Substitutions in a minibinder against an archease domain

The target is an archease domain-containing protein from Actinomycetes. Its binding site centers on a helix that mixes acidic and hydrophobic side chains, bordered by strands and loops.

Target sequence: MLGDTGDDRQARERGESGHRAVPHTADIRIEAWASSRERCLAEAVLAMVECFADVSGVRPTAVDRVRLAEGCDEDLLAMLLDEVIFRLEVHGQVPVDVEADEDDGGLDVRLAVAGLAEVEITGAAPKAVAWHELRIGPDAYGWSCAVTVDA

Starting 93-residue binder: SEKEKEDLRILIKLVEKLQEIIKKYGGLPADELVRMVKKQVDEAVAAIENPEFKRYAKWIFLNTKQRLEQGNLEYVKWYLKTKLRLVKKALAQ

Co-folded model of the target and the binder:
Amino acid sequence: MLGDTGDDRQARERGESGHRAVPHTADIRIEAWASSRERCLAEAVLAMVECFADVSGVRPTAVDRVRLAEGCDEDLLAMLLDEVIFRLEVHGQVPVDVEADEDDGGLDVRLAVAGLAEVEITGAAPKAVAWHELRIGPDAYGWSCAVTVDA
Amino acid sequence: SEKEKEDLRILIKLVEKLQEIIKKYGGLPADELVRMVKKQVDEAVAAIENPEFKRYAKWIFLNTKQRLEQGNLEYVKWYLKTKLRLVKKALAQ
């Protein structure tokens, strides 16, 4: 179970959220967890960004809202990550912070963004979210998700 | 498996048909575009046997529909190009 190694288990029992990326063949597998669905989704975005950029200390230049209205939780995860990759590739935007709230079963997301030139690049940028092996759902401590990103 | 490969070929054809719809008819109102896209997705879902790939086709529809309704053709073109590359990569493995 994600977030269920020794140190992770204790942090999750205290309600702490988190994320990590692990090697998965030639791709990157992102894992994230939190006490709520919305925080878990936000952690997944941060995990994907951290695969290629260090955003610590970067001040956002704008806050953009994204409404994701339809779909099951797996659809929402995929659509949110696709939105981030779209913004990176087409507009050169990187989220440096993410807030999400439930809105009638969907998501009201606020992306605090900075330009790509303002962040330190530390790895290969993601190109696509793979649908296979994509998972999000409740677990013993709250919520967890896993997704593979093609880099 | 050969069965999964056939389902992936159906997905490839679906995405290519959606790209043609956007290329040829992208100036039409969103509701007309969504109806055209839905018809192609429904046909692909009916032809696909693997439930996971049926779900993927439905996911492509949902994402495309929402962005068409928002008037974001730039996103839709990017999305279809990206998903085509991903499905073709999966077929090649």
């Amino acid at each position: 179970m994600l977030g269920d190694t020794g140190d992770d288990r204790q942090a999750r029992e205290r309600g702490e959220s988190g994320h990590r990326a692990v090697p998965h063949t030639a791709d990157i597998r992102i894992e994230a967890w939190a006490s709520s669905r919305e925080r878990c989704l936000a952690e997944a975005v941060l995990a994907m960004v951290e695969c290629f950029a260090d955003v610590s200390g970067v001040r956002p230049t704008a806050v953009d809202r994204v409404r994701l209205a339809e779909g099951c939780d797996e659809d929402l995860l995929a659509m949110l990550l696709d939105e981030v990759i779209f913004r990176l590739e087409v507009h050169g935007q990187v989220p440096v912070d993410v807030e999400a709230d439930e809105d009638d079963g969907g998501l009201d997301v606020r992306l605090a963004v900075a330009g790509l030139a303002e962040v330190e690049i530390t790895g290969a940028a993601p190109k696509a979210v793979a649908w296979h092996e994509l998972r999000i759902g409740p677990d013993a401590y709250g919520w967890s998700c896993a997704v593979t990103v093609d880099a | 498996s050969e069965k999964e490969k056939e389902d992936l070929r159906i997905l490839i054809k679906l995405v290519e048909k959606l790209q043609e719809i956007i290329k040829k008819y992208g100036g039409l109102p969103a509701d007309e575009l969504v109806r055209m896209v839905k018809k192609q997705v429904d046909e692909a879902v009916a032809a696909i046997e693997n439930p996971e790939f049926k779900r993927y086709a439905k996911w492509i529809f949902l994402n495309t529909k929402q962005r068409l309704e928002q008037g974001n053709l730039e996103y839709v073109k990017w999305y279809l190009k990206t998903k085509l590359r991903l499905v073709k990569k999966a077929l090649a493995q």

All structures and binding outcomes here are computed, not measured. Each variant is made from and compared with the best design so far, called the parent. The binder meets the target through its third and fourth helices.

K89I replaces a fourth-helix lysine that forms salt bridges with target Asp27 and Asp150. The resulting binder is predicted to grip about as firmly as the parent. Ile89 makes no lasting contact, so those bridges probably contribute little.

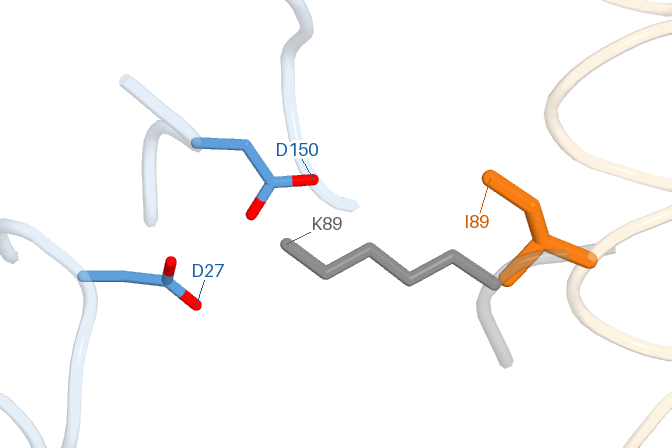
K89I is shown with the old side chain in gray, the new one in orange, and target Asp27 and Asp150 in blue. In every panel, a dashed line is a polar contact in that particular model; the text follows the consensus of the predictions, so the two can differ.

L86W enlarges a fourth-helix leucine that grazes target Ala128, Val129, Ala130 and Asp150. Predicted binding stays put. Trp86 rests against target Trp131, apparently for no net benefit.

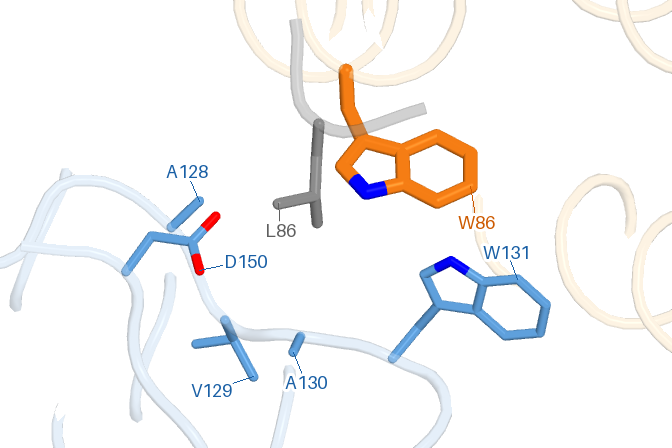
L86W is shown with target Ala128, Val129, Trp131 and Asp150.

Y75A removes a fourth-helix ring that lies against target Phe86. The computed effect is unfavorable for binding. Alanine still reaches Phe86, but a methyl group likely covers much less of it.

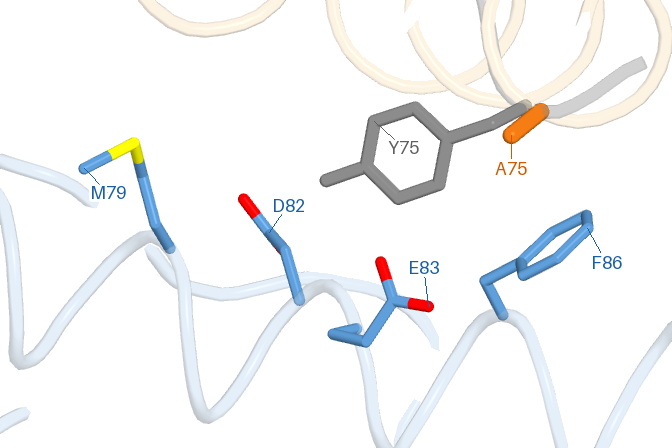
Y75A is shown with target Met79, Asp82, Glu83 and Phe86.

Q66Y/R85Q changes two residues that hydrogen-bond to the target backbone: third-helix Gln66 at Arg67 and Ala69, and fourth-helix Arg85 at Lys127. The pair is expected to weaken the complex. Tyr66 bonds to the backbone of target Arg67 and Leu68 and touches Leu68 and Glu70, while Gln85 has no stable partner. Either substitution could be responsible.

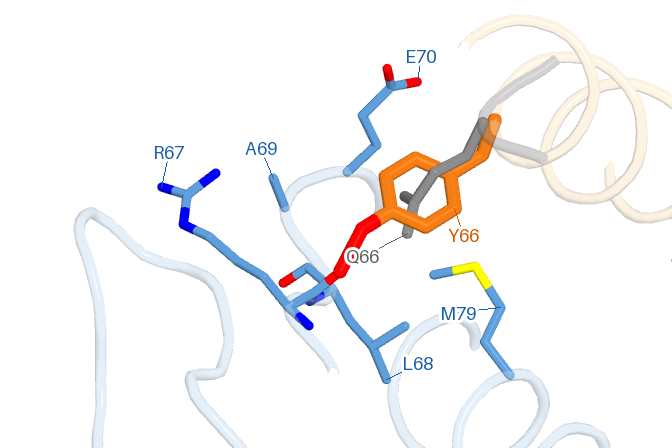
Q66Y is shown with target Arg67, Leu68, Ala69 and Glu70.

Y75V puts a branched side chain in place of the ring beside target Phe86. In the model, this renders the binder less sticky. Val75 still touches Phe86, but binder Glu74 loses its contacts with target Val90 and His91. Together with the alanine result, this suggests that a small hydrophobic group cannot replace the tyrosine.

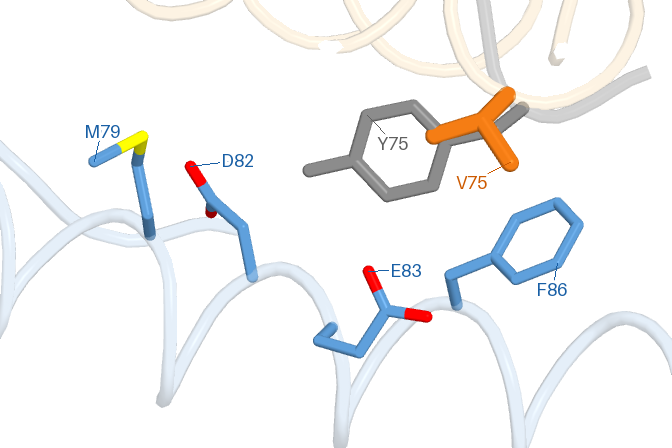
Y75V is shown with target Met79, Asp82, Glu83 and Phe86.

N63D puts a negative charge on a third-helix position that rests on target Met79. This variant is a stronger predicted binder and becomes the parent. Asp63 keeps that contact, and binder Leu86 now meets target Trp131. The new charge also lies near target Asp82, which should repel it, so the contacts do not readily explain the gain.

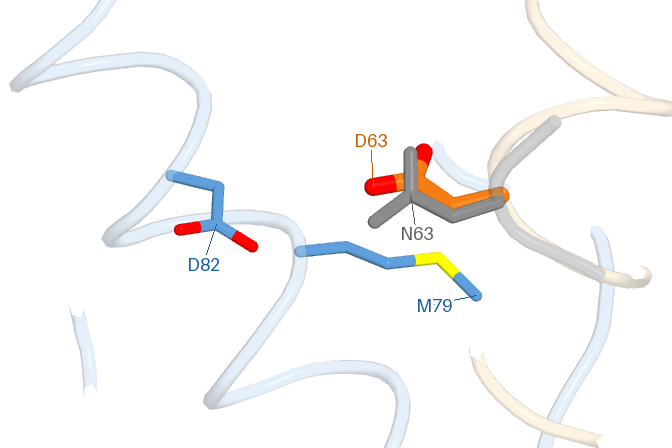
N63D is shown with target Met79 and Asp82.

L86Q exchanges the leucine now touching target Trp131 for a polar amide. It yields a binder predicted to grip more firmly, and is carried forward. Gln86 retains the Trp131 contact and hydrogen-bonds to target Asp150 and the Val129 backbone. Elsewhere, binder Tyr75 gains contact with target Asp82, while binder Leu62 and Lys89 lose target Met79 and Asp150, respectively. The amide may help by satisfying polar groups that leucine cannot.

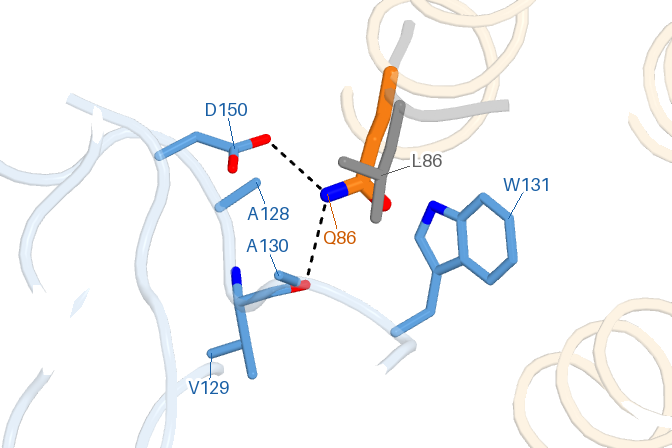
L86Q is shown with target Val129, Trp131 and Asp150.

W59Y/Y79F alters two aromatic residues. Third-helix Trp59 hydrogen-bonds to target Asp75 and lies against it, Ala78, Trp131 and Leu134, while fourth-helix Tyr79 only brushes target Asp82. Predicted binding goes up, and both substitutions join the parent. Tyr59 nestles among target Asp75, Ala78, Met79 and Trp131, with hydrogen bonds to Asp82 and the backbone of Ala78 and Met79. Phe79 remains peripheral. The new bonds are a plausible cause, although neither substitution is tested alone.

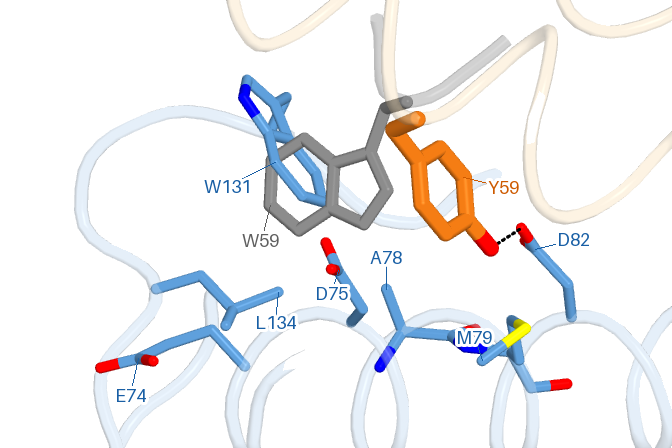
W59Y is shown with target Asp75, Ala78, Met79, Asp82 and Trp131.

E49D/R55K changes a loop glutamate with no lasting target contact and a third-helix arginine that forms a salt bridge with target Asp75 and leans on Trp131. The computed effect is neutral. Neither new residue holds the target, and binder Phe53 and Gln86 meet target Trp131 in place of Tyr59, perhaps compensating.

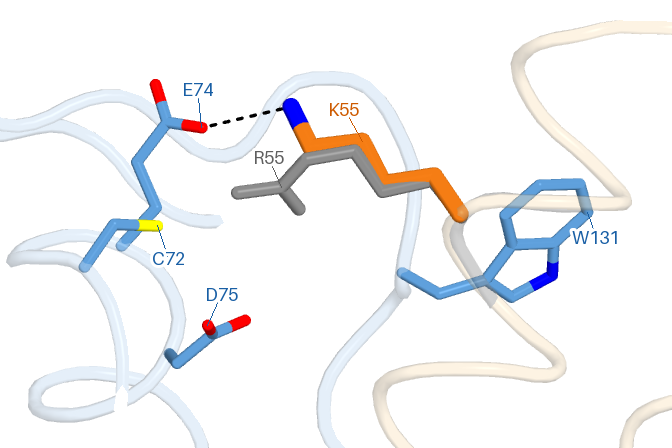
R55K is shown with target Glu74, Asp75 and Trp131.

R55T replaces the same arginine, the partner of target Asp75 and Trp131, with a short, uncharged residue. It is expected to leave the strength of the complex about unchanged. Thr55 loses both contacts, and binder Phe53 again takes over from Tyr59 at Trp131. The positive charge appears dispensable.

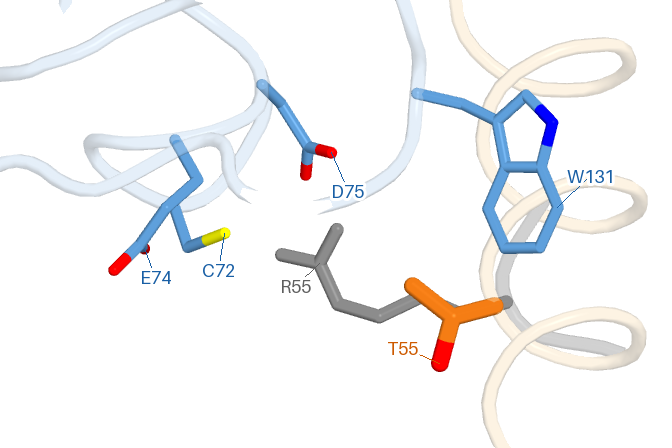
R55T is shown with target Glu74, Asp75 and Trp131.

F79I/Q86F replaces the ring that skims target Asp82 and the amide bonded to the backbone of target Val129. The pair makes the modelled binder less sticky. Ile79 presses against Asp82, Phe86 meets target Ala128 and Asp150, and binder Lys89 regains its bridge to Asp150. Crowding these acidic groups with nonpolar side chains may be costly, but the two effects cannot be separated.

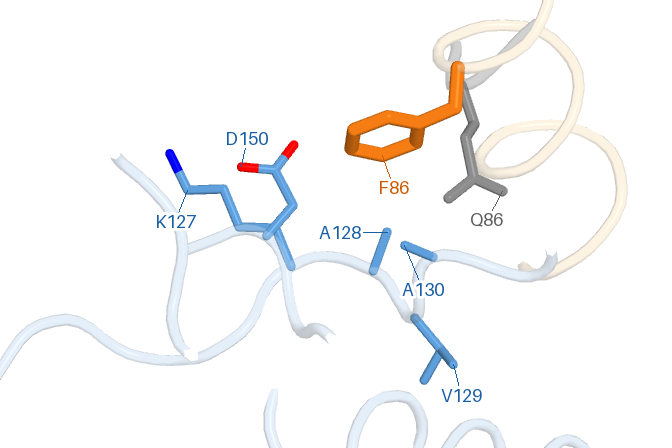
Q86F is shown with target Ala128, Val129 and Asp150.

Y59H/Q86M changes the tyrosine bonded to target Ala78, Met79 and Asp82, along with the glutamine bonded to target Val129. In predicted binding, this variant is about level with the parent. His59 hydrogen-bonds to target Asp75 and touches Trp131, Met86 lies against target Ala128 and Asp150, and binder Lys89 again bridges to Asp150. These contacts may offset the losses, so the parent's hydrogen bonds at both positions seem replaceable.

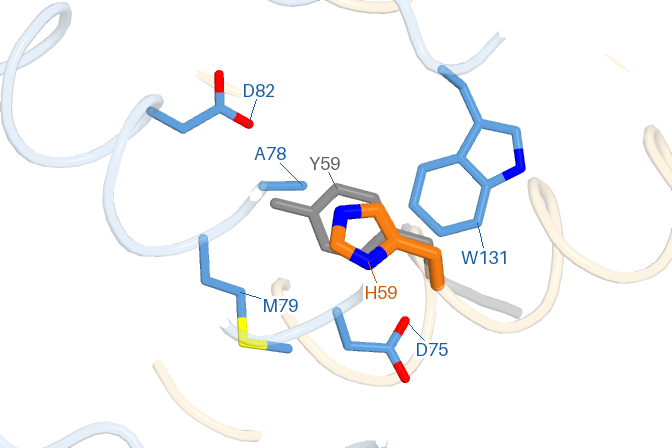
Y59H is shown with target Asp75, Ala78, Met79, Asp82 and Trp131.

L62R/Y75R replaces third-helix Leu62, which lies across target Glu70, Asp75 and Met79, and Tyr75, which touches target Asp82 and Phe86. The resulting binder is predicted to grip far less firmly. Arg62 forms a salt bridge with target Asp75, and Arg75 forms one with Glu83 while still touching Phe86. However, binder Lys65 loses its bridge to target Glu70, binder Arg67 loses its bond to the target Met79 backbone, and binder Phe53 replaces Tyr59 at target Trp131. Complementary charges apparently cannot repay the disrupted fit, though each arginine's share is unknown.

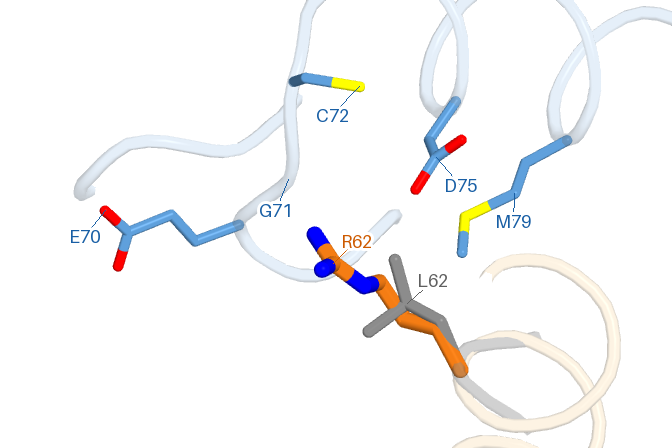
L62R is shown with target Glu70, Asp75 and Met79.

R55V substitutes a small hydrophobic residue for the arginine contacting target Asp75 and Trp131. Predicted binding holds steady. Val55 keeps the Trp131 contact without the salt bridge, again suggesting that the bridge adds little.

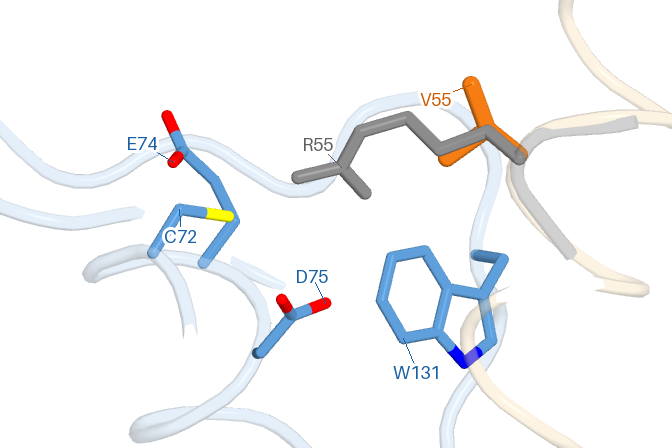
R55V is shown with target Glu74, Asp75 and Trp131.

E74V replaces a fourth-helix glutamate that touches target Phe86 and Val90 and hydrogen-bonds to His91. The computed effect on binding is neutral. Val74 keeps only the Phe86 contact, so the other two are probably minor.

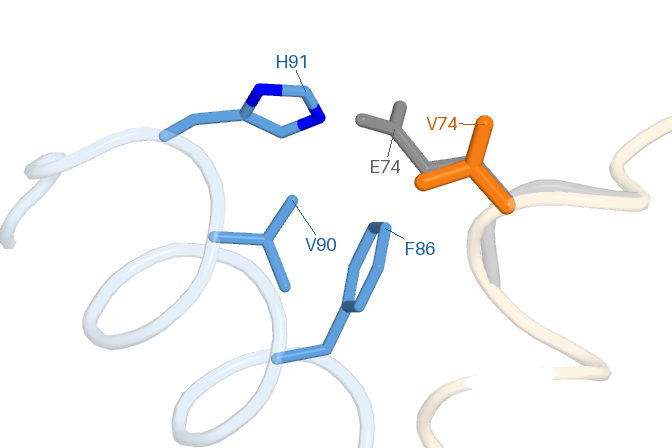
E74V is shown with target Phe86, Val90 and His91.

E52P changes a glutamate early in the third helix that rests against target His132. The complex is expected to be about as strong as before. Pro52 merely grazes target Trp131. Proline is often tolerated near the start of a helix, which may apply here.

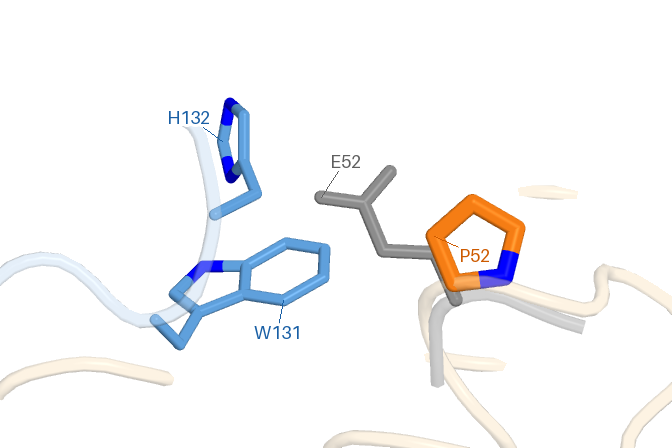
E52P is shown with target Trp131 and His132.

The best design overall is W59Y/N63D/Y79F/Q86-bearing, combining the substitutions N63D, L86Q and W59Y/Y79F. It is predicted to bind far better than the starting design, and its interface is modelled with confidence.

Final sequence: SEKEKEDLRILIKLVEKLQEIIKKYGGLPADELVRMVKKQVDEAVAAIENPEFKRYAKYIFLDTKQRLEQGNLEYVKWFLKTKLRQVKKALAQ

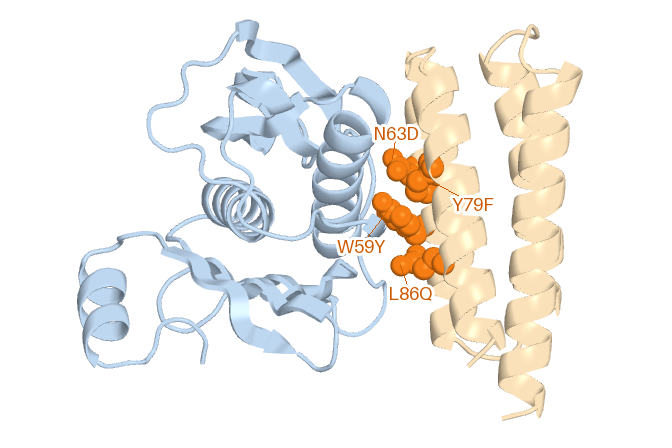
The final complex is shown with the target in pale blue, the binder in pale orange, and side chains that differ from the start as orange spheres.

The predictions favor a binder that covers the target's acidic helix with closely fitting side chains. On the binder, that means Tyr75 against target Phe86, Tyr59 combining packing with hydrogen bonds (introduced together with Phe79), and probably Leu62 over target Met79. They also favor aspartate over asparagine at binder position 63, for unclear reasons, and glutamine over leucine at 86, where it reaches the target backbone. Binder Trp78 spreads over target Ile85, Phe86 and Val90, while binder Lys65, Arg67 and Lys83 pair with target Glu70, Glu83 and Asp82, respectively, although no variant tests these four positions.

Binder positions 49, 52, 55, 74 and 89 tolerate the substitutions tried. The predictions disfavor small side chains at 75, the pairs Q66Y/R85Q and F79I/Q86F, and above all arginines at both 62 and 75. Acidic as this site is, they favor preserving its packing over simply adding positive charge.